# Reshaping a minibinder against a DUF1819 protein

A tryptophan on one of the target's helices is the landmark of this site, lying amid hydrophobic side chains with charged residues around them. The target is a DUF1819 family protein from Bifidobacterium canis, and the binder has three helices and 73 residues.

Target sequence: MAASYGVESLGDTNKYRLSFTVGGLLEPQGVLLARLFADMTDITCDRVVGEDIVRVRKAAIDGNVLGMRSHTSNVRFVSETSKRLSALSVREITYLASAEASYDDRSALMWVAMCRYYRIVGVFAKDVLRGNFLAGKETVNKDDYDRFMRNAAMWHPEIEQLSELTYRKLRQNVFTRWMTLV

Starting binder: MSSSEEAFRKLEEFAREVYERLKDSSLSNESKSKIAALILASYVAESEEFRSDDSIFYFLELFRKIKRKFRRR

Every structure and binding effect here is computed, with nothing measured. Residues named below with numbers above 73 are the target's; the rest are the binder's. The starting design is the first lead.

## Round 1

The substitutions are tyrosine in place of Arg21 and Ala45, lysine in place of Ile56 and isoleucine in place of Phe59. The originals touch, respectively, Phe133/Leu134, Cys115, Glu92/Leu109 and Ala108/Val112.

Per the model, binding moves sharply downward. No reliable pose emerges, so the cause cannot be traced.

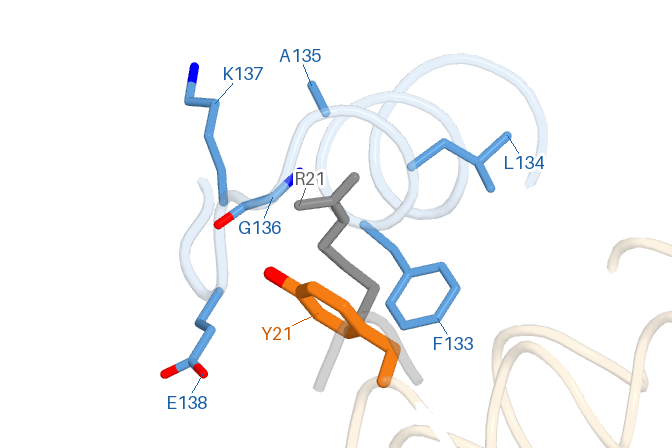
Tyrosine in place of Arg21 near Phe133 and Leu134, with old side chains gray, new ones orange and target residues blue. Each close-up shows one of several predicted models, with close polar atoms joined by dashes; the text counts only contacts that most of the models share.

## Round 2

Lysine goes in place of Leu22 (touching Phe133), alanine of Ile39 (Leu129), leucine of Arg51 (no stable contact) and isoleucine of Leu60 (Tyr95, Asp105).

The variant is expected to fall short of the current lead. Lys22 pairs with Glu138, but Ala39 loses Leu129, Ile60 loses Asp105 and the pose shifts. Thinner packing may be responsible.

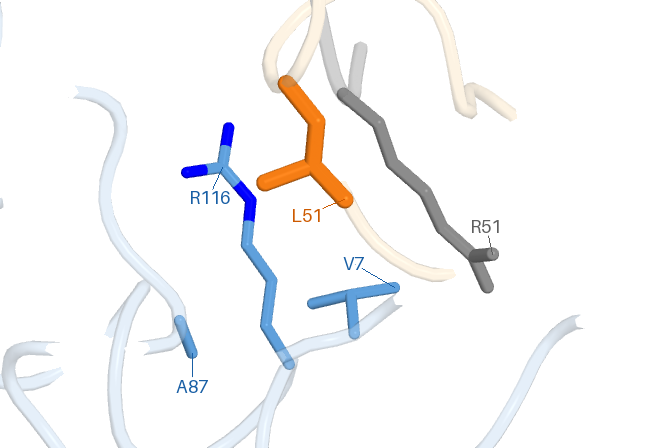
Leucine in place of Arg51 near Ala87 and Arg116, with the old binder laid onto the new pose.

## Round 3

Lysine goes in place of Ser31, which grazes Thr180, and isoleucine in place of Ala41, which rests against Trp111 and Val112, all pairings made from helix 2.

The computed result is a gain, and both substitutions carry forward. Ile41 keeps those contacts and adds Ala108, while Lys31 finds no stable partner. Fuller coverage of the hydrophobic patch is the likelier reason, though neither change is tested alone.

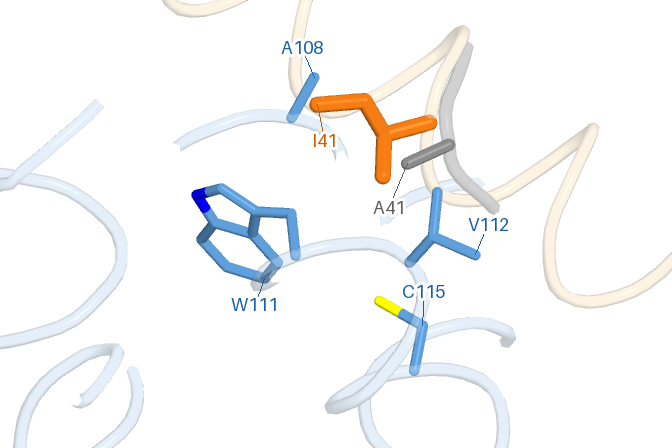
Isoleucine in place of Ala41 beside Ala108, Trp111 and Val112.

## Round 4

Leucine goes in place of Phe14, which lies against Arg130, and threonine in place of Ser25, which brushes Glu138.

Predicted binding seems level with the current lead, which stays. Leu14 keeps Arg130, suggesting a ring is unnecessary, and Thr25 settles against Glu138.

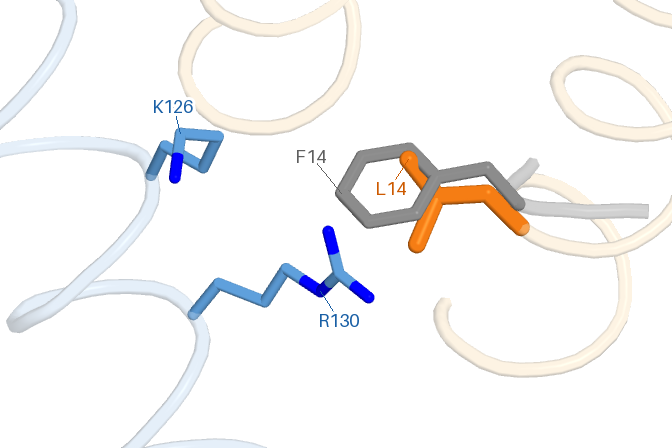
Leucine in place of Phe14 near Lys126 and Arg130.

## Round 5

Lysine goes in place of Glu17 (Arg130 salt bridge, Leu134), valine of Ile35 (Phe133), methionine of Phe50 (backbone hydrogen bond to Arg116) and glutamine of Ile56 (Glu92, Leu109).

The model's takeaway: binding deteriorates. Lys17 and Val35 lose contact, Met50 only skims Arg116, and Gln56 swaps its packing for a hydrogen bond to Ser89, probably a poor trade.

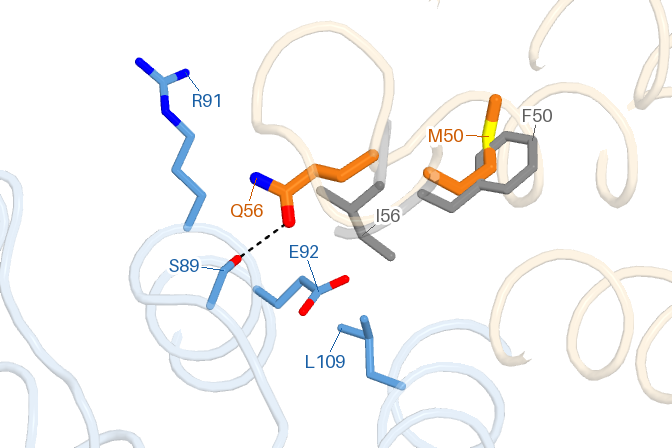
Glutamine in place of Ile56 and methionine in place of Phe50, with Ser89, Glu92 and Leu109.

## Round 6

Isoleucine goes in place of Val44, which grazes Arg116, and glutamate in place of Asp53, which lies against Arg91.

Modelled binding drops steeply. Glu53 still touches Arg91, Ile44 has no lasting partner, and a few contacts lapse elsewhere. That hardly explains so large a loss.

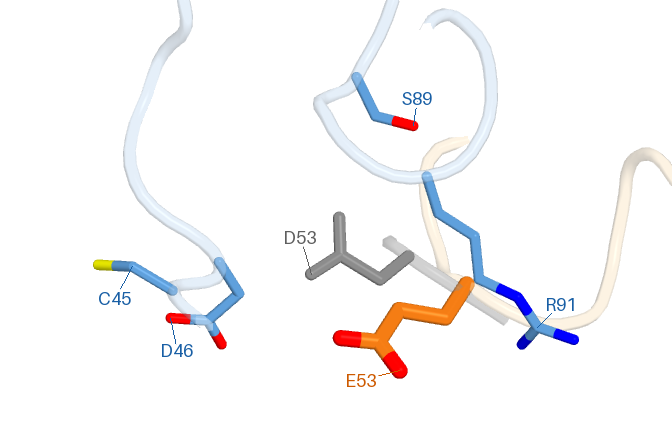
Glutamate in place of Asp53 near Ser89 and Arg91.

## Round 7

Leucine in place of Phe14 (Arg130) and threonine in place of Ser25 (grazing Glu138) return. They join aspartate in place of Phe57 (Arg91, Tyr95) and tyrosine in place of Phe59 (grazing Ala108 and Val112).

This variant is expected to surpass the current lead by a wide margin, and all four carry forward. Asp57 forms a salt bridge with Arg91. Tyr59 meets Leu109 and hydrogen-bonds to Glu92, which phenylalanine's ring cannot do. Since the other two were neutral in round 4, this helix 3 pair probably drives the gain by suiting a partly charged surface.

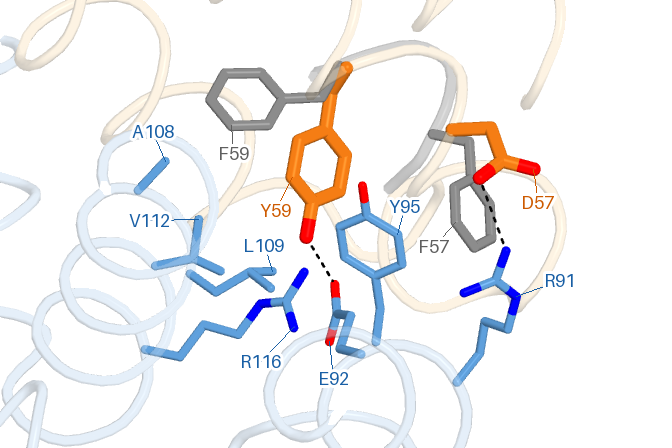
Tyrosine in place of Phe59 and aspartate in place of Phe57, with Arg91, Glu92 and Leu109.

## Round 8

Phenylalanine goes in place of Leu27 (Phe133, Glu138), threonine of Ser42 (Gly122), tyrosine of Phe50 (Arg116) and isoleucine of Tyr59 (Glu92, Leu109).

The predicted result is a heavy loss. Thr42 hydrogen-bonds to Trp111, but Phe27 loses Phe133, Tyr50 loses the backbone bond and Ile59 disengages. Removing the tyrosine's hydroxyl and ring plausibly contributes.

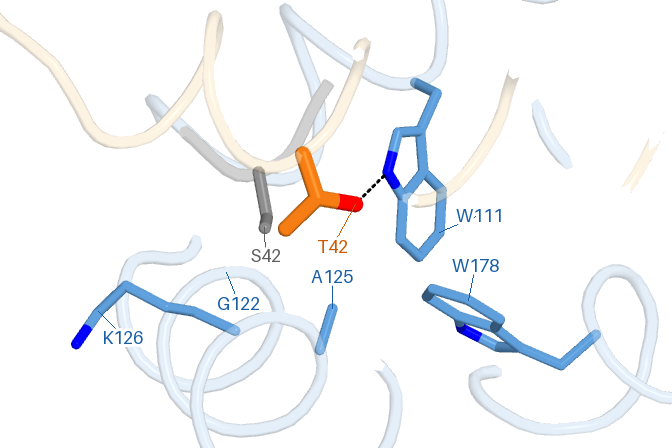
Threonine in place of Ser42 among Trp111, Gly122, Ala125 and Lys126.

## Round 9

Tyrosine goes in place of both Glu46 (Lys126 salt bridge) and Ile56 (Arg91, Glu92, Tyr95, Leu109). Glutamate goes in place of Arg51 (against the like-charged Arg116) and asparagine of Lys67 (Asp104 salt bridge).

Computed binding seems far weaker. Both salt bridges go, as does Asp57's, and Tyr56 misses Leu109. Glu51 hardly reaches Arg116, and Tyr46's new hydrogen bonds apparently cannot compensate.

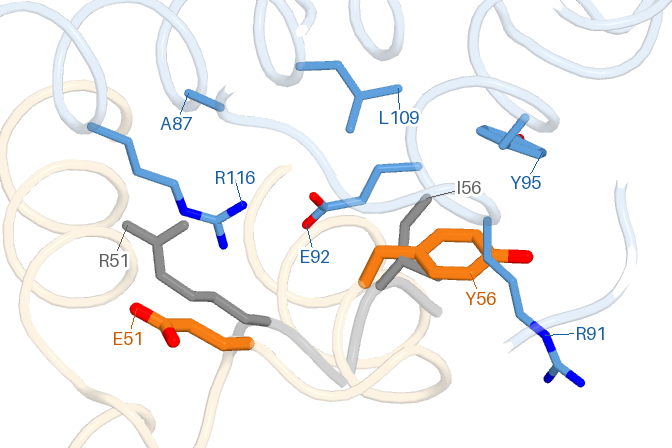
Tyrosine in place of Ile56 and glutamate in place of Arg51, with Arg91, Tyr95, Leu109 and Arg116.

## Round 10

Lysine goes in place of Glu17 (Leu134), and methionine in place of Ile35 (Phe133, Leu181), Ile39 (Leu129, Arg130) and Ile56 (the patch around Leu109).

The takeaway: predicted binding holds steady, so the lead stays. Positions 17 and 35 lose their partners, but Met39 adds Phe133 and Met56 keeps isoleucine's contacts. A flexible hydrophobic chain seems an adequate stand-in at 39 and 56.

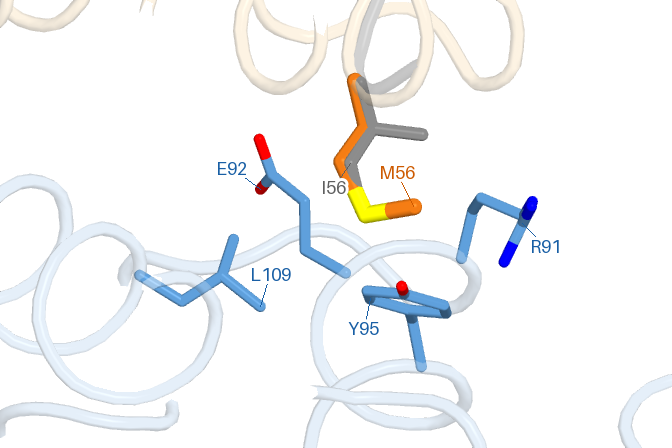
Methionine in place of Ile56 among Arg91, Glu92, Tyr95 and Leu109.

## Round 11

Glutamine goes in place of Glu17 (Leu134), tyrosine of Leu22 (Phe133), asparagine of Ser42 (Gly122) and arginine of Phe63 (Ala108).

Per the model, binding moves far downward. Tyr22, Asn42 and Arg63 make polar bonds to Phe133's backbone, Trp111 and Asp105, respectively. However, Phe63's packing is gone and the Ser26 loop releases Glu138. As in round 8, a larger residue at 42 may fit poorly.

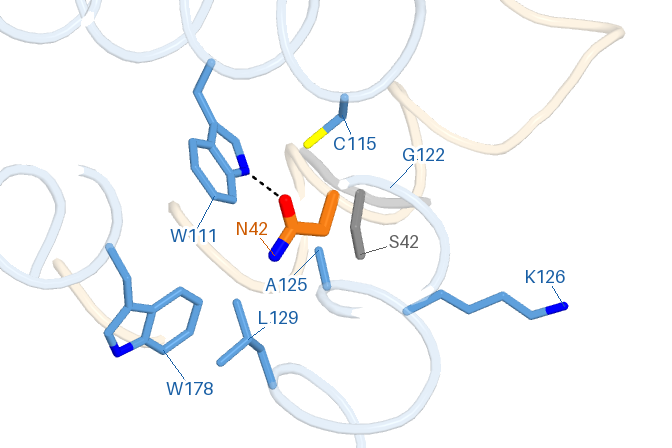
Asparagine in place of Ser42 near Trp111, Gly122 and Ala125.

## Round 12

Histidine goes in place of Leu38 (Trp111, Leu129, Met179) and glycine in place of Arg64 (Tyr95 hydrogen bond, Asp105 salt bridge).

The variant is expected to bind less well than the current lead. His38 bonds to Trp178's backbone but loses Leu129, while Gly64 contacts nothing and may loosen its helix. Either could be responsible.

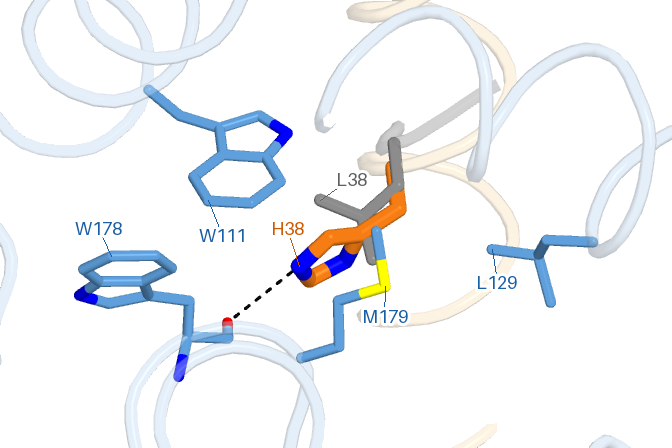
Histidine in place of Leu38 among Trp111, Leu129, Trp178 and Met179.

## Round 13

Lysine goes in place of Ser26 (Glu138 hydrogen bonds), histidine of Ala45 (Cys115), tryptophan of Leu60 (Tyr95, Asp105) and asparagine of Arg71 (Asp104 salt bridge).

The modelled result is a large loss. Lys26 and Asn71 disengage, His45 only grazes the target, and Trp60 turns to Ala108 and Leu109. Lost loop bonding and extra bulk are both suspects.

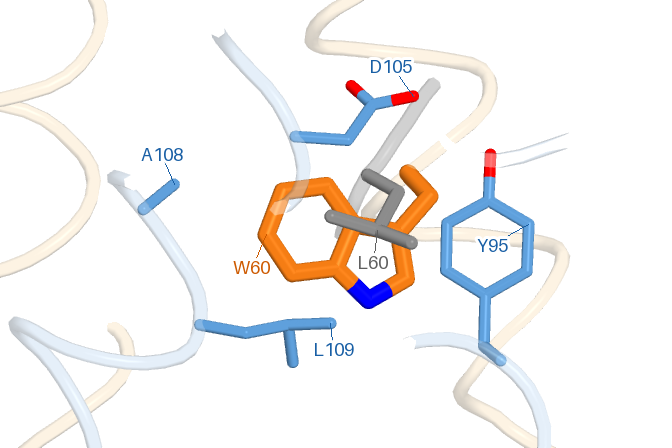
Tryptophan in place of Leu60 near Tyr95, Asp105, Ala108 and Leu109.

## Round 14

Histidine goes in place of both Asp57 and Lys67, which form salt bridges with Arg91 and Asp104, respectively.

Predicted binding seems unchanged, and the lead stays. His57 brushes Arg91 and His67 rests against Asp104. Both bridges look dispensable, hinting that round 7 owes more to Tyr59, or to removing Phe57.

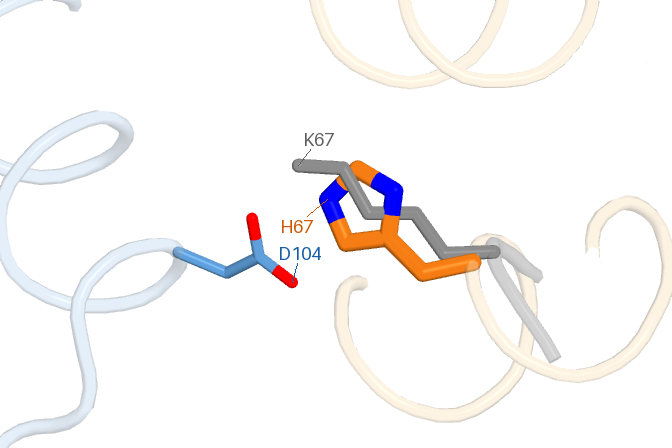
Histidine in place of Lys67 beside Asp104.

## Round 15

Valine goes in place of Leu14 (Arg130) and arginine in place of Lys67 (Asp104).

The computed takeaway is no real change, so neither is kept. Val14 only skims Arg130, while Arg67 bridges both Asp104 and Asp105. Such ion pairs may add little because water competes for them.

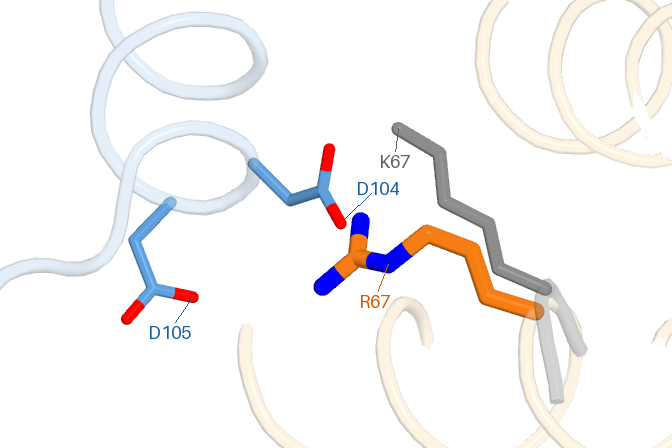
Arginine in place of Lys67 with Asp104 and Asp105.

## Round 16

Aspartate goes in place of Lys31, which now bonds to Leu181's backbone. Lysine goes in place of Ser4, asparagine of Asp54 and serine of Arg73, three residues without stable target contacts.

Modelled binding moves neither up nor down, and the lead stays. Asp31 merely grazes Thr180 and Val182, and the others remain unengaged. This tolerance points further toward Ile41 in round 3.

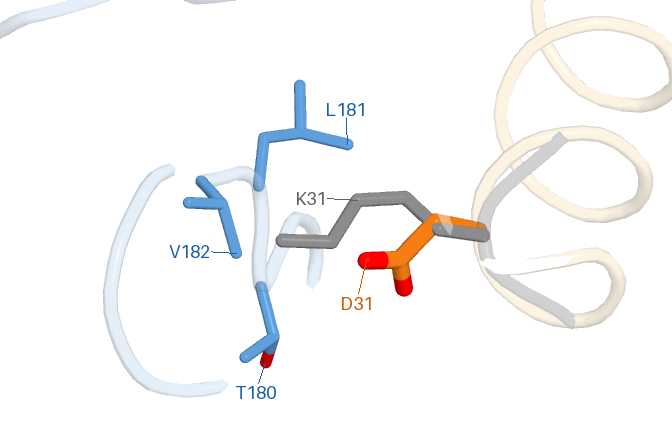
Aspartate in place of Lys31 near Thr180, Leu181 and Val182.

## Round 17

Tyrosine goes in place of Glu17 (Leu134), isoleucine of Leu22 (Phe133), valine of Ile56 (the patch around Leu109) and glutamine of Arg71 (Asp104).

The variant is expected to equal the current lead, which stays. Tyr17 keeps Leu134, while Ile22 and Gln71 lose contact. Val56 gives up Tyr95 and Leu109, but Leu60 now reaches Leu109, perhaps compensating.

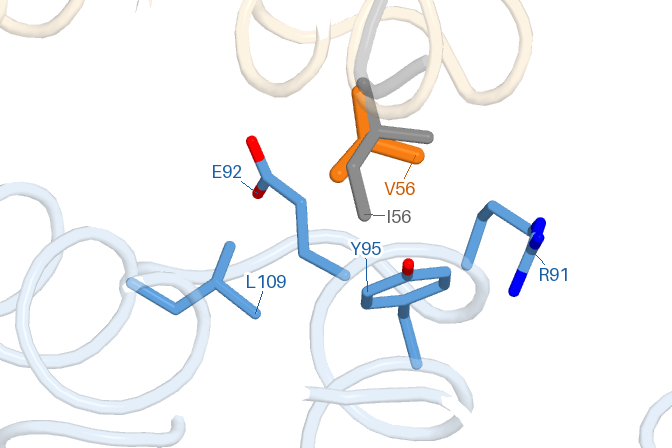
Valine in place of Ile56 near Arg91, Glu92, Tyr95 and Leu109.

## Round 18

Lysine goes in place of Leu38 (Trp111, Leu129, Met179) and serine of Arg64 (Tyr95, Asp105). Glutamine goes in place of Glu46 (Lys126) and Arg71 (Asp104).

The predicted result is a loss. Lys38 trades hydrophobic packing for a bond to Trp178's backbone, and the other three forfeit their salt bridges. Positions 38 and 64 again change together, so their effects remain entangled.

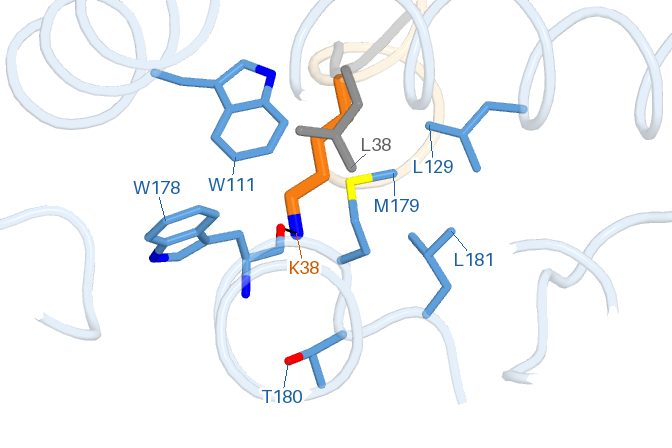
Lysine in place of Leu38 among Trp111, Leu129, Trp178 and Met179.

## What this target wants

The best design comes from round 7 and carries Leu14, Thr25, Lys31, Ile41, Asp57 and Tyr59. Its interface is confidently modelled, and it is predicted to bind far better than the start.

Final binder: MSSSEEAFRKLEELAREVYERLKDTSLSNEKKSKIAALILISYVAESEEFRSDDSIDYYLELFRKIKRKFRRR

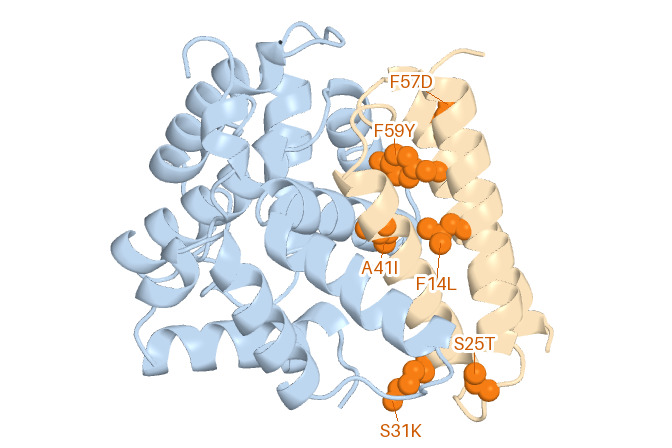
The final complex, with the target pale blue, the binder pale orange and the substituted side chains as orange spheres.

With the caveat that substitutions always came in groups, the predictions favor aliphatic residues at binder positions 38, 39 and 41 over the target's Trp111, Val112 and Leu129, with small residues at 42 and 45. On helix 3, they favor tyrosine at 59 to span Glu92 and Leu109, and isoleucine, methionine or valine at 56. Leu60, Phe63 and Arg64 look worth keeping, as do Ser26 and Glu46 opposite the target's Glu138 and Lys126.

Binder positions 14, 17, 31, 67 and 71 appear tolerant. The predictions discourage polar residues at 38 or 56, extra bulk at 42 or 45, lengthening Val44 and Asp53 together, and giving up hydrophobic packing for a new hydrogen bond.